The target is a DUF3572 domain-containing protein from Pseudomonadota.

Target sequence: MTMPAKVTSKTAEILALKGLAFLANSDGPLDRFMALSGAGADDLRDRAGEPEFLAAVMDFLMSDEDLLMAFCDEASIDPRDVQMARMALPGA

Starting nanobody, numbered sequentially along the chain: QLQLVESGGGLVQAGGSLRLSCTASGSTSIMGWFRQGPGKEREFVAVINLGRGKTYYVDSVKGRFTISRDNAKNTLYLQMNSLKSEDTAVYYCAAAGSRAYLLKYWGKGTRVTVSS

Co-folded model of the target and the binder:
Amino acid sequence: MTMPAKVTSKTAEILALKGLAFLANSDGPLDRFMALSGAGADDLRDRAGEPEFLAAVMDFLMSDEDLLMAFCDEASIDPRDVQMARMALPGA
Amino acid sequence: QLQLVESGGGLVQAGGSLRLSCTASGSTSIMGWFRQGPGKEREFVAVINLGRGKTYYVDSVKGRFTISRDNAKNTLYLQMNSLKSEDTAVYYCAAAGSRAYLLKYWGKGTRVTVSS
């Protein structure tokens, strides 16, 4: 399923939450994300509603091409739609 | 462009102590320390989230190293106690700019050598 022609902040947040869930089921990538974002394990639940934290999830996924492709394959998402979703989150 | 300048590295005997400093040229939201030992990949050491006041450490340094920040001086510290030969590395300061969400800026590093 392709992303809509326009990406809203709500749809971008939903995509980022899928990204967070993908990371939470990983070992190595999750540890790296927490180190680079200054987040602990409790923050994964406590900050999941924060657009700024969700933006960090997306930036992290986009920073590693192999990781991004693995996420997109699992979620059946076009990688270009990830870029569009990032632009709808804070700090783009 | 955020600039980071480390200092405080040097030669120290095993069991000794050393304090590293890193001064940022502007506001930061997250700062941390990484290190790269001889023949090794760069590894995480410690990070502080300045907005939330939380700190995280790699297990091998817990209880020996303390990360802290002087907000007035825009300066990050790493107090290293009970140093071991395996702590020998180039230590890099890292930061996220204000309103940024991931570490993005890196210093040039300061060398720490722990002799037995």

All structures and binding outcomes described here are computed predictions, not measurements.

## Variant 1: R52S and Y101F

R52S and Y101F together leave the nanobody a much weaker predicted binder. In the starting design, binder R52 forms a salt bridge with target E50, while binder Y101 rests against target E52, A56 and P90. The variant has no reliable placement on the target. Losing the charge pair is a plausible cause, but its effect cannot be separated from losing the tyrosine hydroxyl.

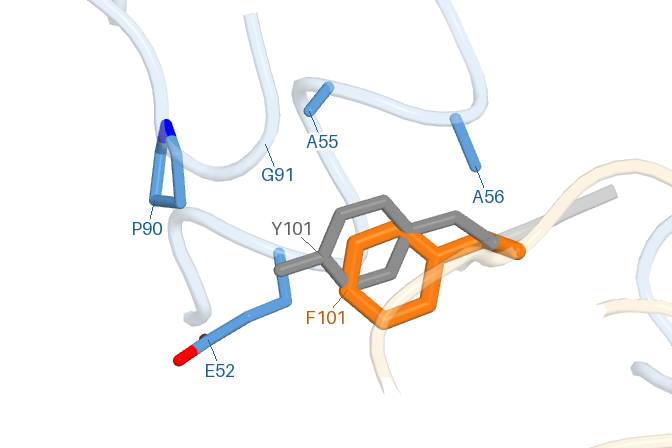
Y101F overlaid on the earlier pose, with the old side chain gray, the new one orange and target residues, including E52, A56 and P90, blue. In every panel, a dashed line is a polar contact in that particular model; some don't hold up in repeat predictions, and the text doesn't count them.

## Variant 2: N49L

According to the prediction, N49L makes the binder much worse at holding the target. The asparagine only grazes target S37, G38 and R47, yet leucine yields no dependable complex. A larger, nonpolar side chain may fit poorly beside these polar groups.

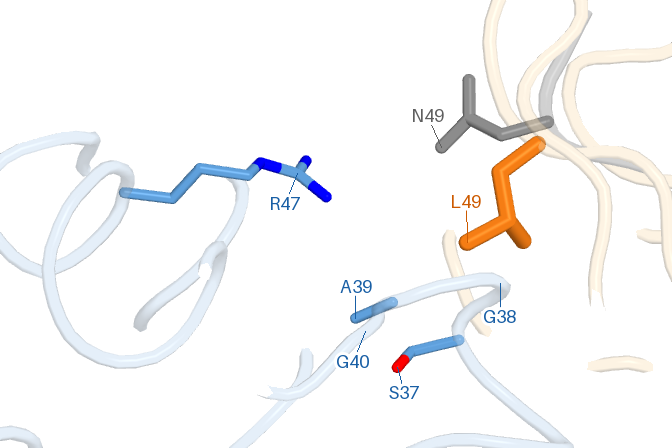
N49L overlaid on the earlier pose, near target S37, G38 and R47.

## Variant 3: R52Q and L102H

Under R52Q and L102H, predicted affinity drops sharply. Binder L102 normally nestles among target F33, L36, S37, A56, D59 and F60, a largely hydrophobic patch. Histidine brings polarity there, while glutamine removes the charge facing target E50. Either could explain why no convincing complex emerges.

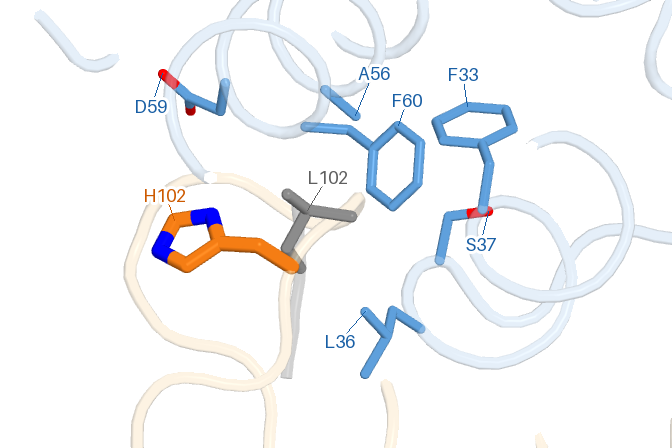
L102H overlaid on the earlier pose, among target F33, L36 and F60.

## Variant 4: K104S

K104S leaves the nanobody a stronger binder in the model. Neither lysine nor serine touches the target consistently, so the contacts do not explain the gain. The mutation is carried forward in the best design so far.

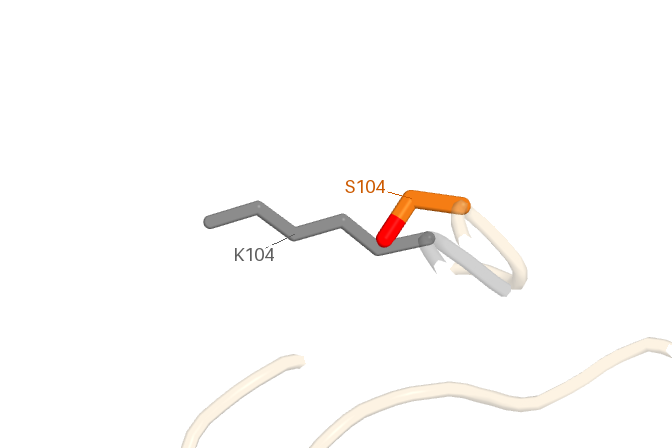
K104S, with no target residue near enough to draw.

## Variant 5: Y101K and L102W

Y101K with L102W is predicted to make the binder far worse at holding the target. Lysine replaces a ring lying against target E52, A55, A56 and P90, and tryptophan may overfill the space beside target F33 and F60. The resulting arrangement is uncertain, and neither mutation can be blamed alone.

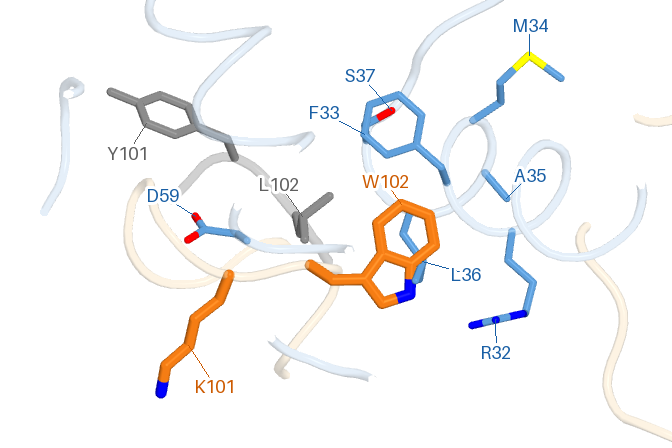
L102W and Y101K overlaid on the earlier pose, with target F33, L36 and D59.

## Variant 6: I30V and L50W

Under I30V and L50W, computed affinity falls steeply. Valine shortens a side chain that meets target S37, while tryptophan adds bulk at a position with no lasting target contact. The variant cannot be placed reliably, so the cause remains open.

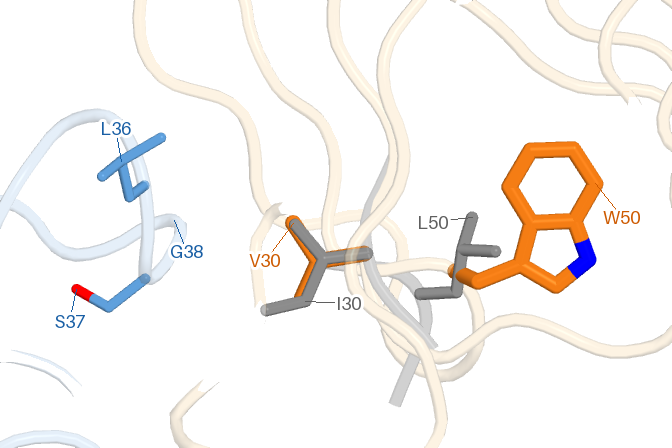
I30V and L50W overlaid on the earlier pose, with target L36, S37 and G38.

## Variant 7: Y56L

Y56L leaves a much weaker predicted binder. The tyrosine lies across the target loop G38, A39 and G40 and hydrogen-bonds to target D43. Such small loop residues expose their backbone, which suits a flat ring. Leucine has neither ring nor hydroxyl, which may be why no clear binding mode remains.

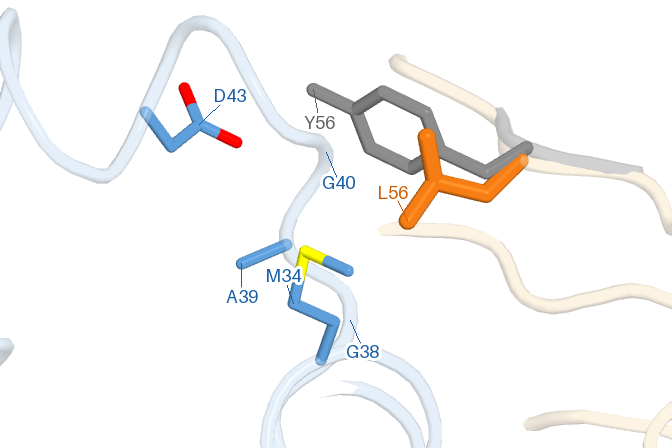
Y56L overlaid on the earlier pose, beside target G38, A39, G40 and D43.

## Variant 8: L50I

According to the prediction, L50I makes the binder better at holding the target. Neither isomer makes a persistent target contact. Branching closer to the backbone might steady the binder's loop, although the contacts offer no evidence for this. L50I joins K104S in the best design so far.

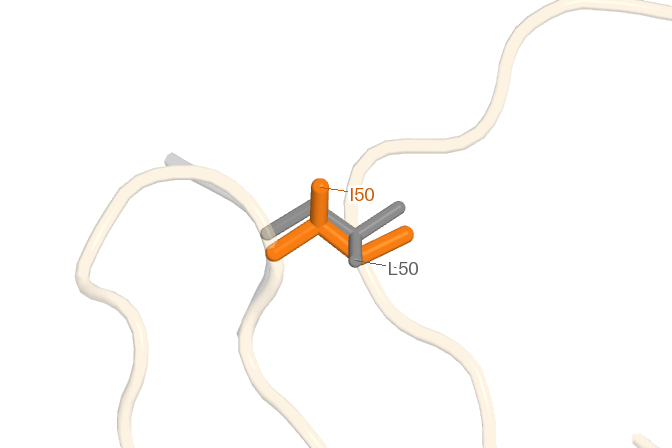
L50I, with no target residue close enough to show.

## Variant 9: Y56E

Under Y56E, modelled affinity moves far downward. In the best design so far, the tyrosine hydrogen-bonds to both target D43 and the backbone of target G40. Glutamate gives up the ring and probably repels D43, and the complex becomes poorly defined.

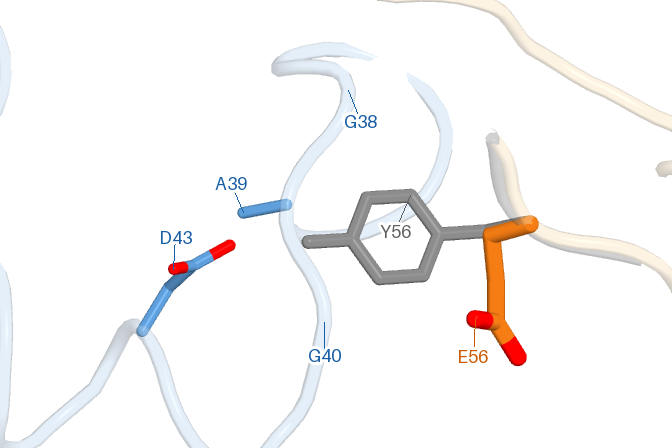
Y56E overlaid on the earlier pose, beside target G40 and D43.

## Variant 10: Y56S

Y56S is expected to leave the nanobody a far weaker binder. Serine keeps a hydroxyl but seems too short to use it, merely brushing target G38 and D43. The disturbance also spreads: binder R52 loses its packing against target R47, and binder Y101 loses target A55.

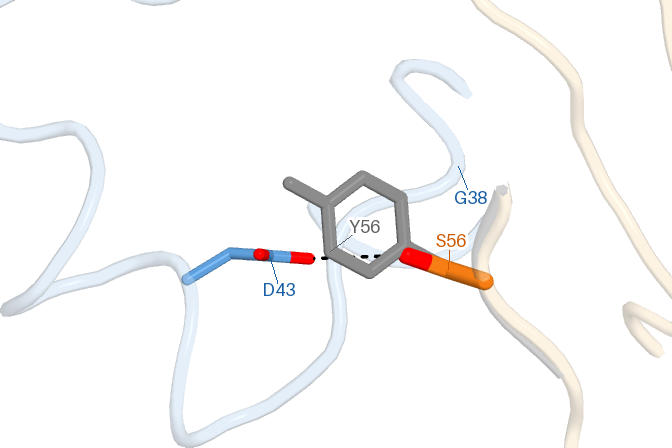
Y56S near target G38 and D43, with the old binder overlaid on the new pose.

## Variant 11: R52D

In the prediction, R52D makes the binder much worse at holding the target. Arginine pairs with target E50 and lies against target R47 despite their shared positive charge. Aspartate would presumably repel E50. The binder adopts a different pose, in which D52 still sits near a negative charge, target D81.

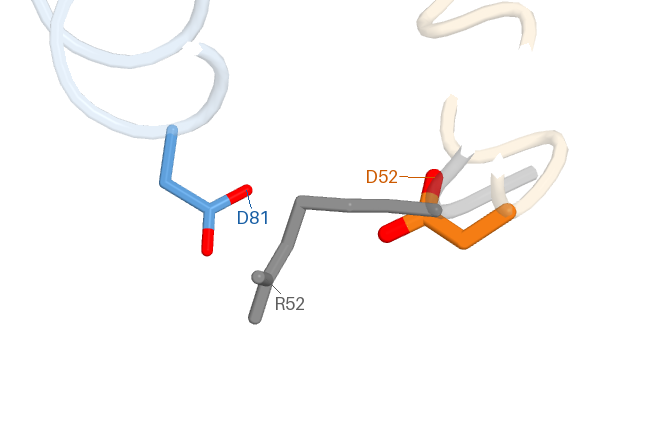
R52D near target D81, with the old binder overlaid on the new pose.

## Variant 12: G51S and L103I

Under G51S and L103I, predicted affinity moves upward. Binder position 51 has no regular target contact before or after. Isoleucine preserves the leucine's packing and backbone hydrogen bond with target L36. Elsewhere, binder W106 gains contact with L36, while binder L102 loses target A56. Fuller burial of L36 may help, but neither mutation is tested alone. Both enter the best design so far.

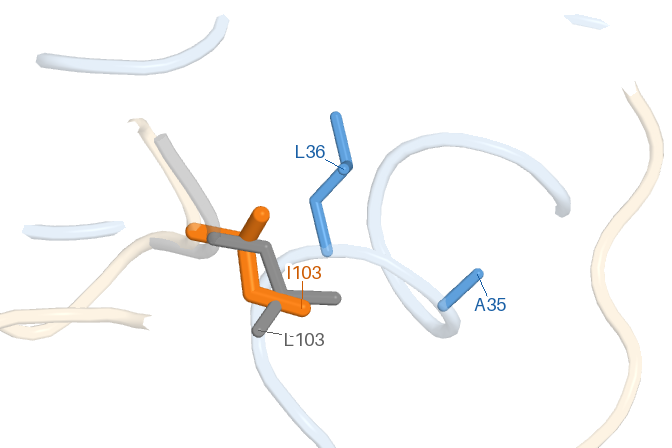
L103I beside target A35 and L36.

## Variant 13: R52D

R52D, now applied to the updated design, leaves a much weaker predicted binder. The arginine it removes still pairs with target E50, and this time no trustworthy pose is found. Charge reversal appears unsuitable in both backgrounds.

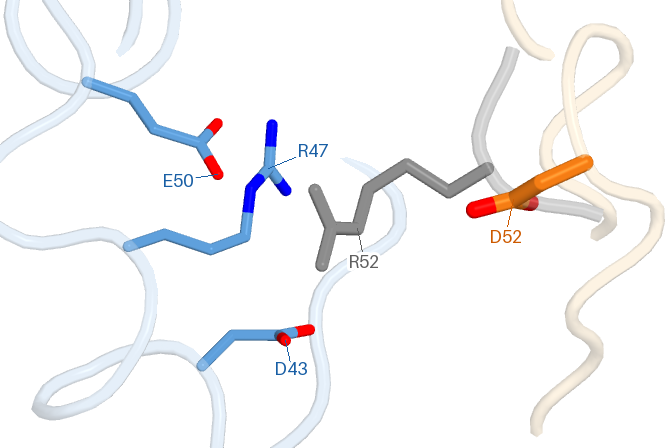
R52D overlaid on the earlier pose, near target D43, R47 and E50.

## Variant 14: N49V

According to the model, N49V makes the binder far worse at holding the target. In the best design so far, binder N49 hydrogen-bonds to the backbone of target G38. Valine touches G38 but cannot supply that bond, and binder Y101 loses target A55. Taken with N49L, this suggests that the position needs a polar side chain.

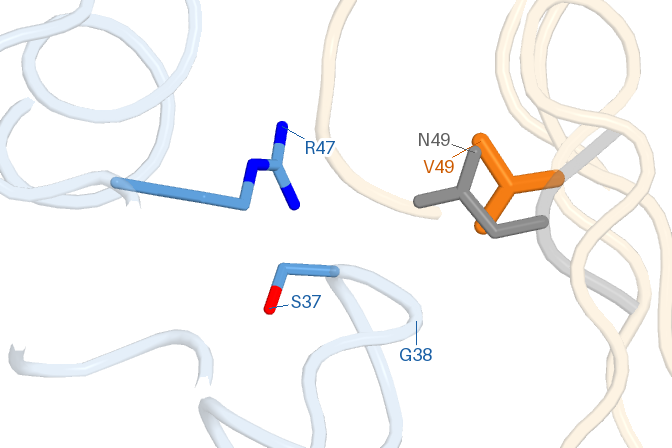
N49V beside target S37, G38 and R47.

## Variant 15: I103Y

Under I103Y, expected affinity declines greatly. Isoleucine holds target L36 through both side-chain packing and a backbone hydrogen bond, whereas tyrosine gives no credible complex. Since leucine also fits here, the larger ring may prevent the two backbones from meeting.

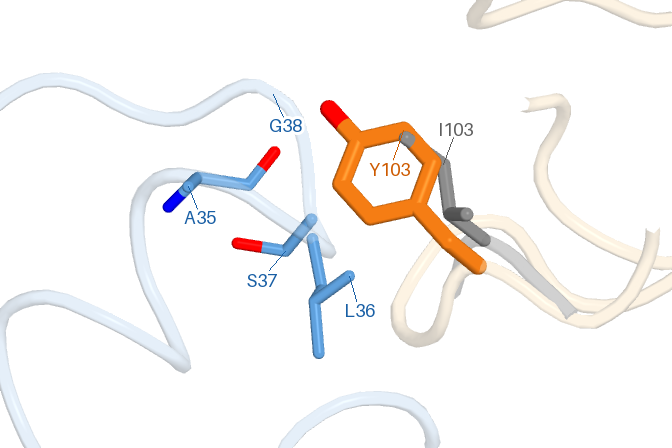
I103Y overlaid on the earlier pose, beside target A35, L36 and S37.

## Variant 16: R52G

R52G leaves the nanobody a much weaker binder in the prediction. Glycine retains neither the salt bridge to target E50 nor the packing against target R47, and binder W106 loses target L36. Because no negative charge is introduced, the result suggests that arginine itself contributes, although glycine may also loosen the loop.

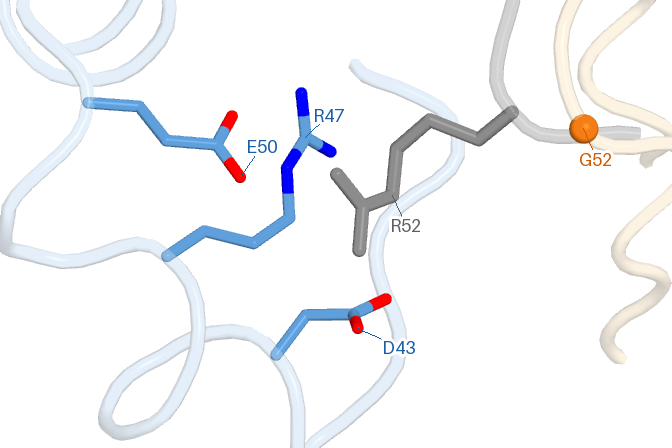
R52G with target D43, R47 and E50.

## Variant 17: Y56Q

Y56Q is predicted to make the binder worse at holding the target. Glutamine still meets target A39 and G40 but loses G38 and the hydrogen bond to D43. Binder K54 gains a salt bridge to target D43, while binder Y101 loses target A55, A56 and P90. The remaining loop contacts and new charge pair may explain why the loss is milder than with leucine, glutamate or serine.

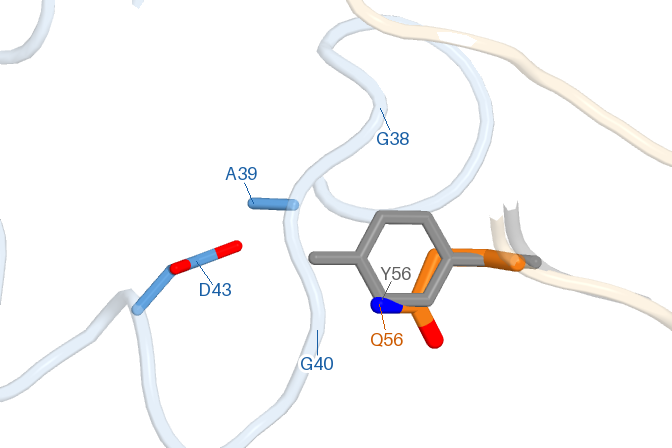
Y56Q beside target G38, A39, G40 and D43.

## Variant 18: Y101D

Under Y101D, computed affinity moves sharply downward. Tyrosine spans target E52, A55, A56 and P90, but with aspartate the binder's position becomes uncertain. The short acidic side chain probably covers too little of this surface and may be repelled by target E52 and D59.

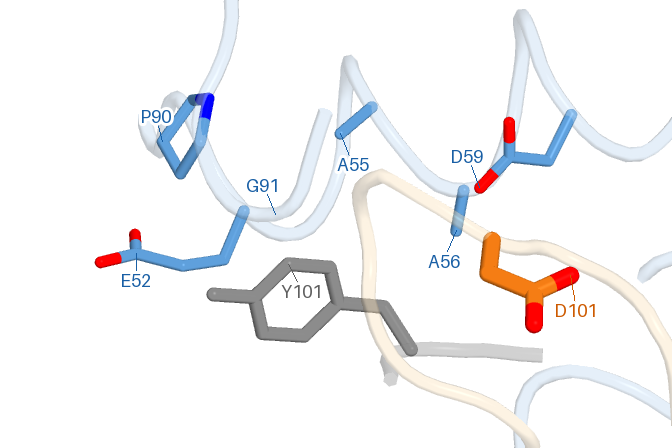
Y101D overlaid on the earlier pose, near target E52, A56, D59 and P90.

## The final design

The best design overall carries L50I, G51S, L103I and K104S. It is predicted to bind far better than the starting nanobody, with moderate confidence in the modelled interface.

Final sequence: QLQLVESGGGLVQAGGSLRLSCTASGSTSIMGWFRQGPGKEREFVAVINISRGKTYYVDSVKGRFTISRDNAKNTLYLQMNSLKSEDTAVYYCAAAGSRAYLISYWGKGTRVTVSS

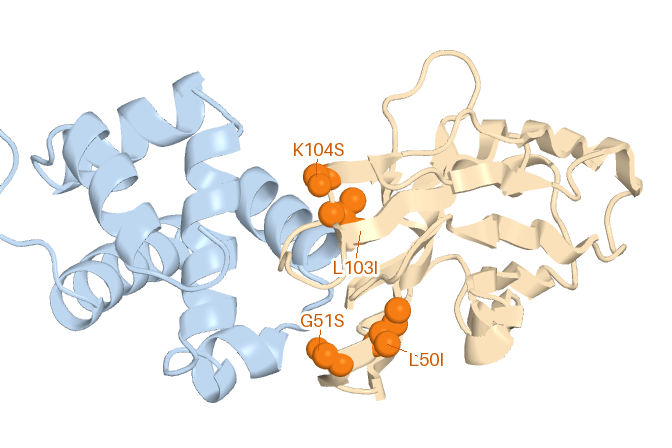
The final complex, with the target pale blue, the binder pale orange and the side chains of L50I, G51S, L103I and K104S as orange spheres.

## What this target wants

The predictions favor hydrophobic cover around target L36. Binder L102 reaches toward target F33 and F60, binder I103 adds aliphatic packing and a backbone hydrogen bond, and binder F34, F44 and W106 surround target A35 and L36.

They also favor specific partners around this patch: tyrosine at binder position 56 for the target's glycine-rich loop and D43, asparagine at 49 for the backbone of target G38, arginine at 52 for target E50, and tyrosine at 101 for the surface around target A56 and P90.

The predictions argue against acidic residues at binder positions 52, 56 and 101, nonpolar replacements at 49, removing the ring at 56 and adding one at 103. Histidine and tryptophan at 102 also look unfavorable, though each is tested only alongside another mutation. The predicted gains come from conservative mutations or positions without lasting target contact, with the main interactions left intact.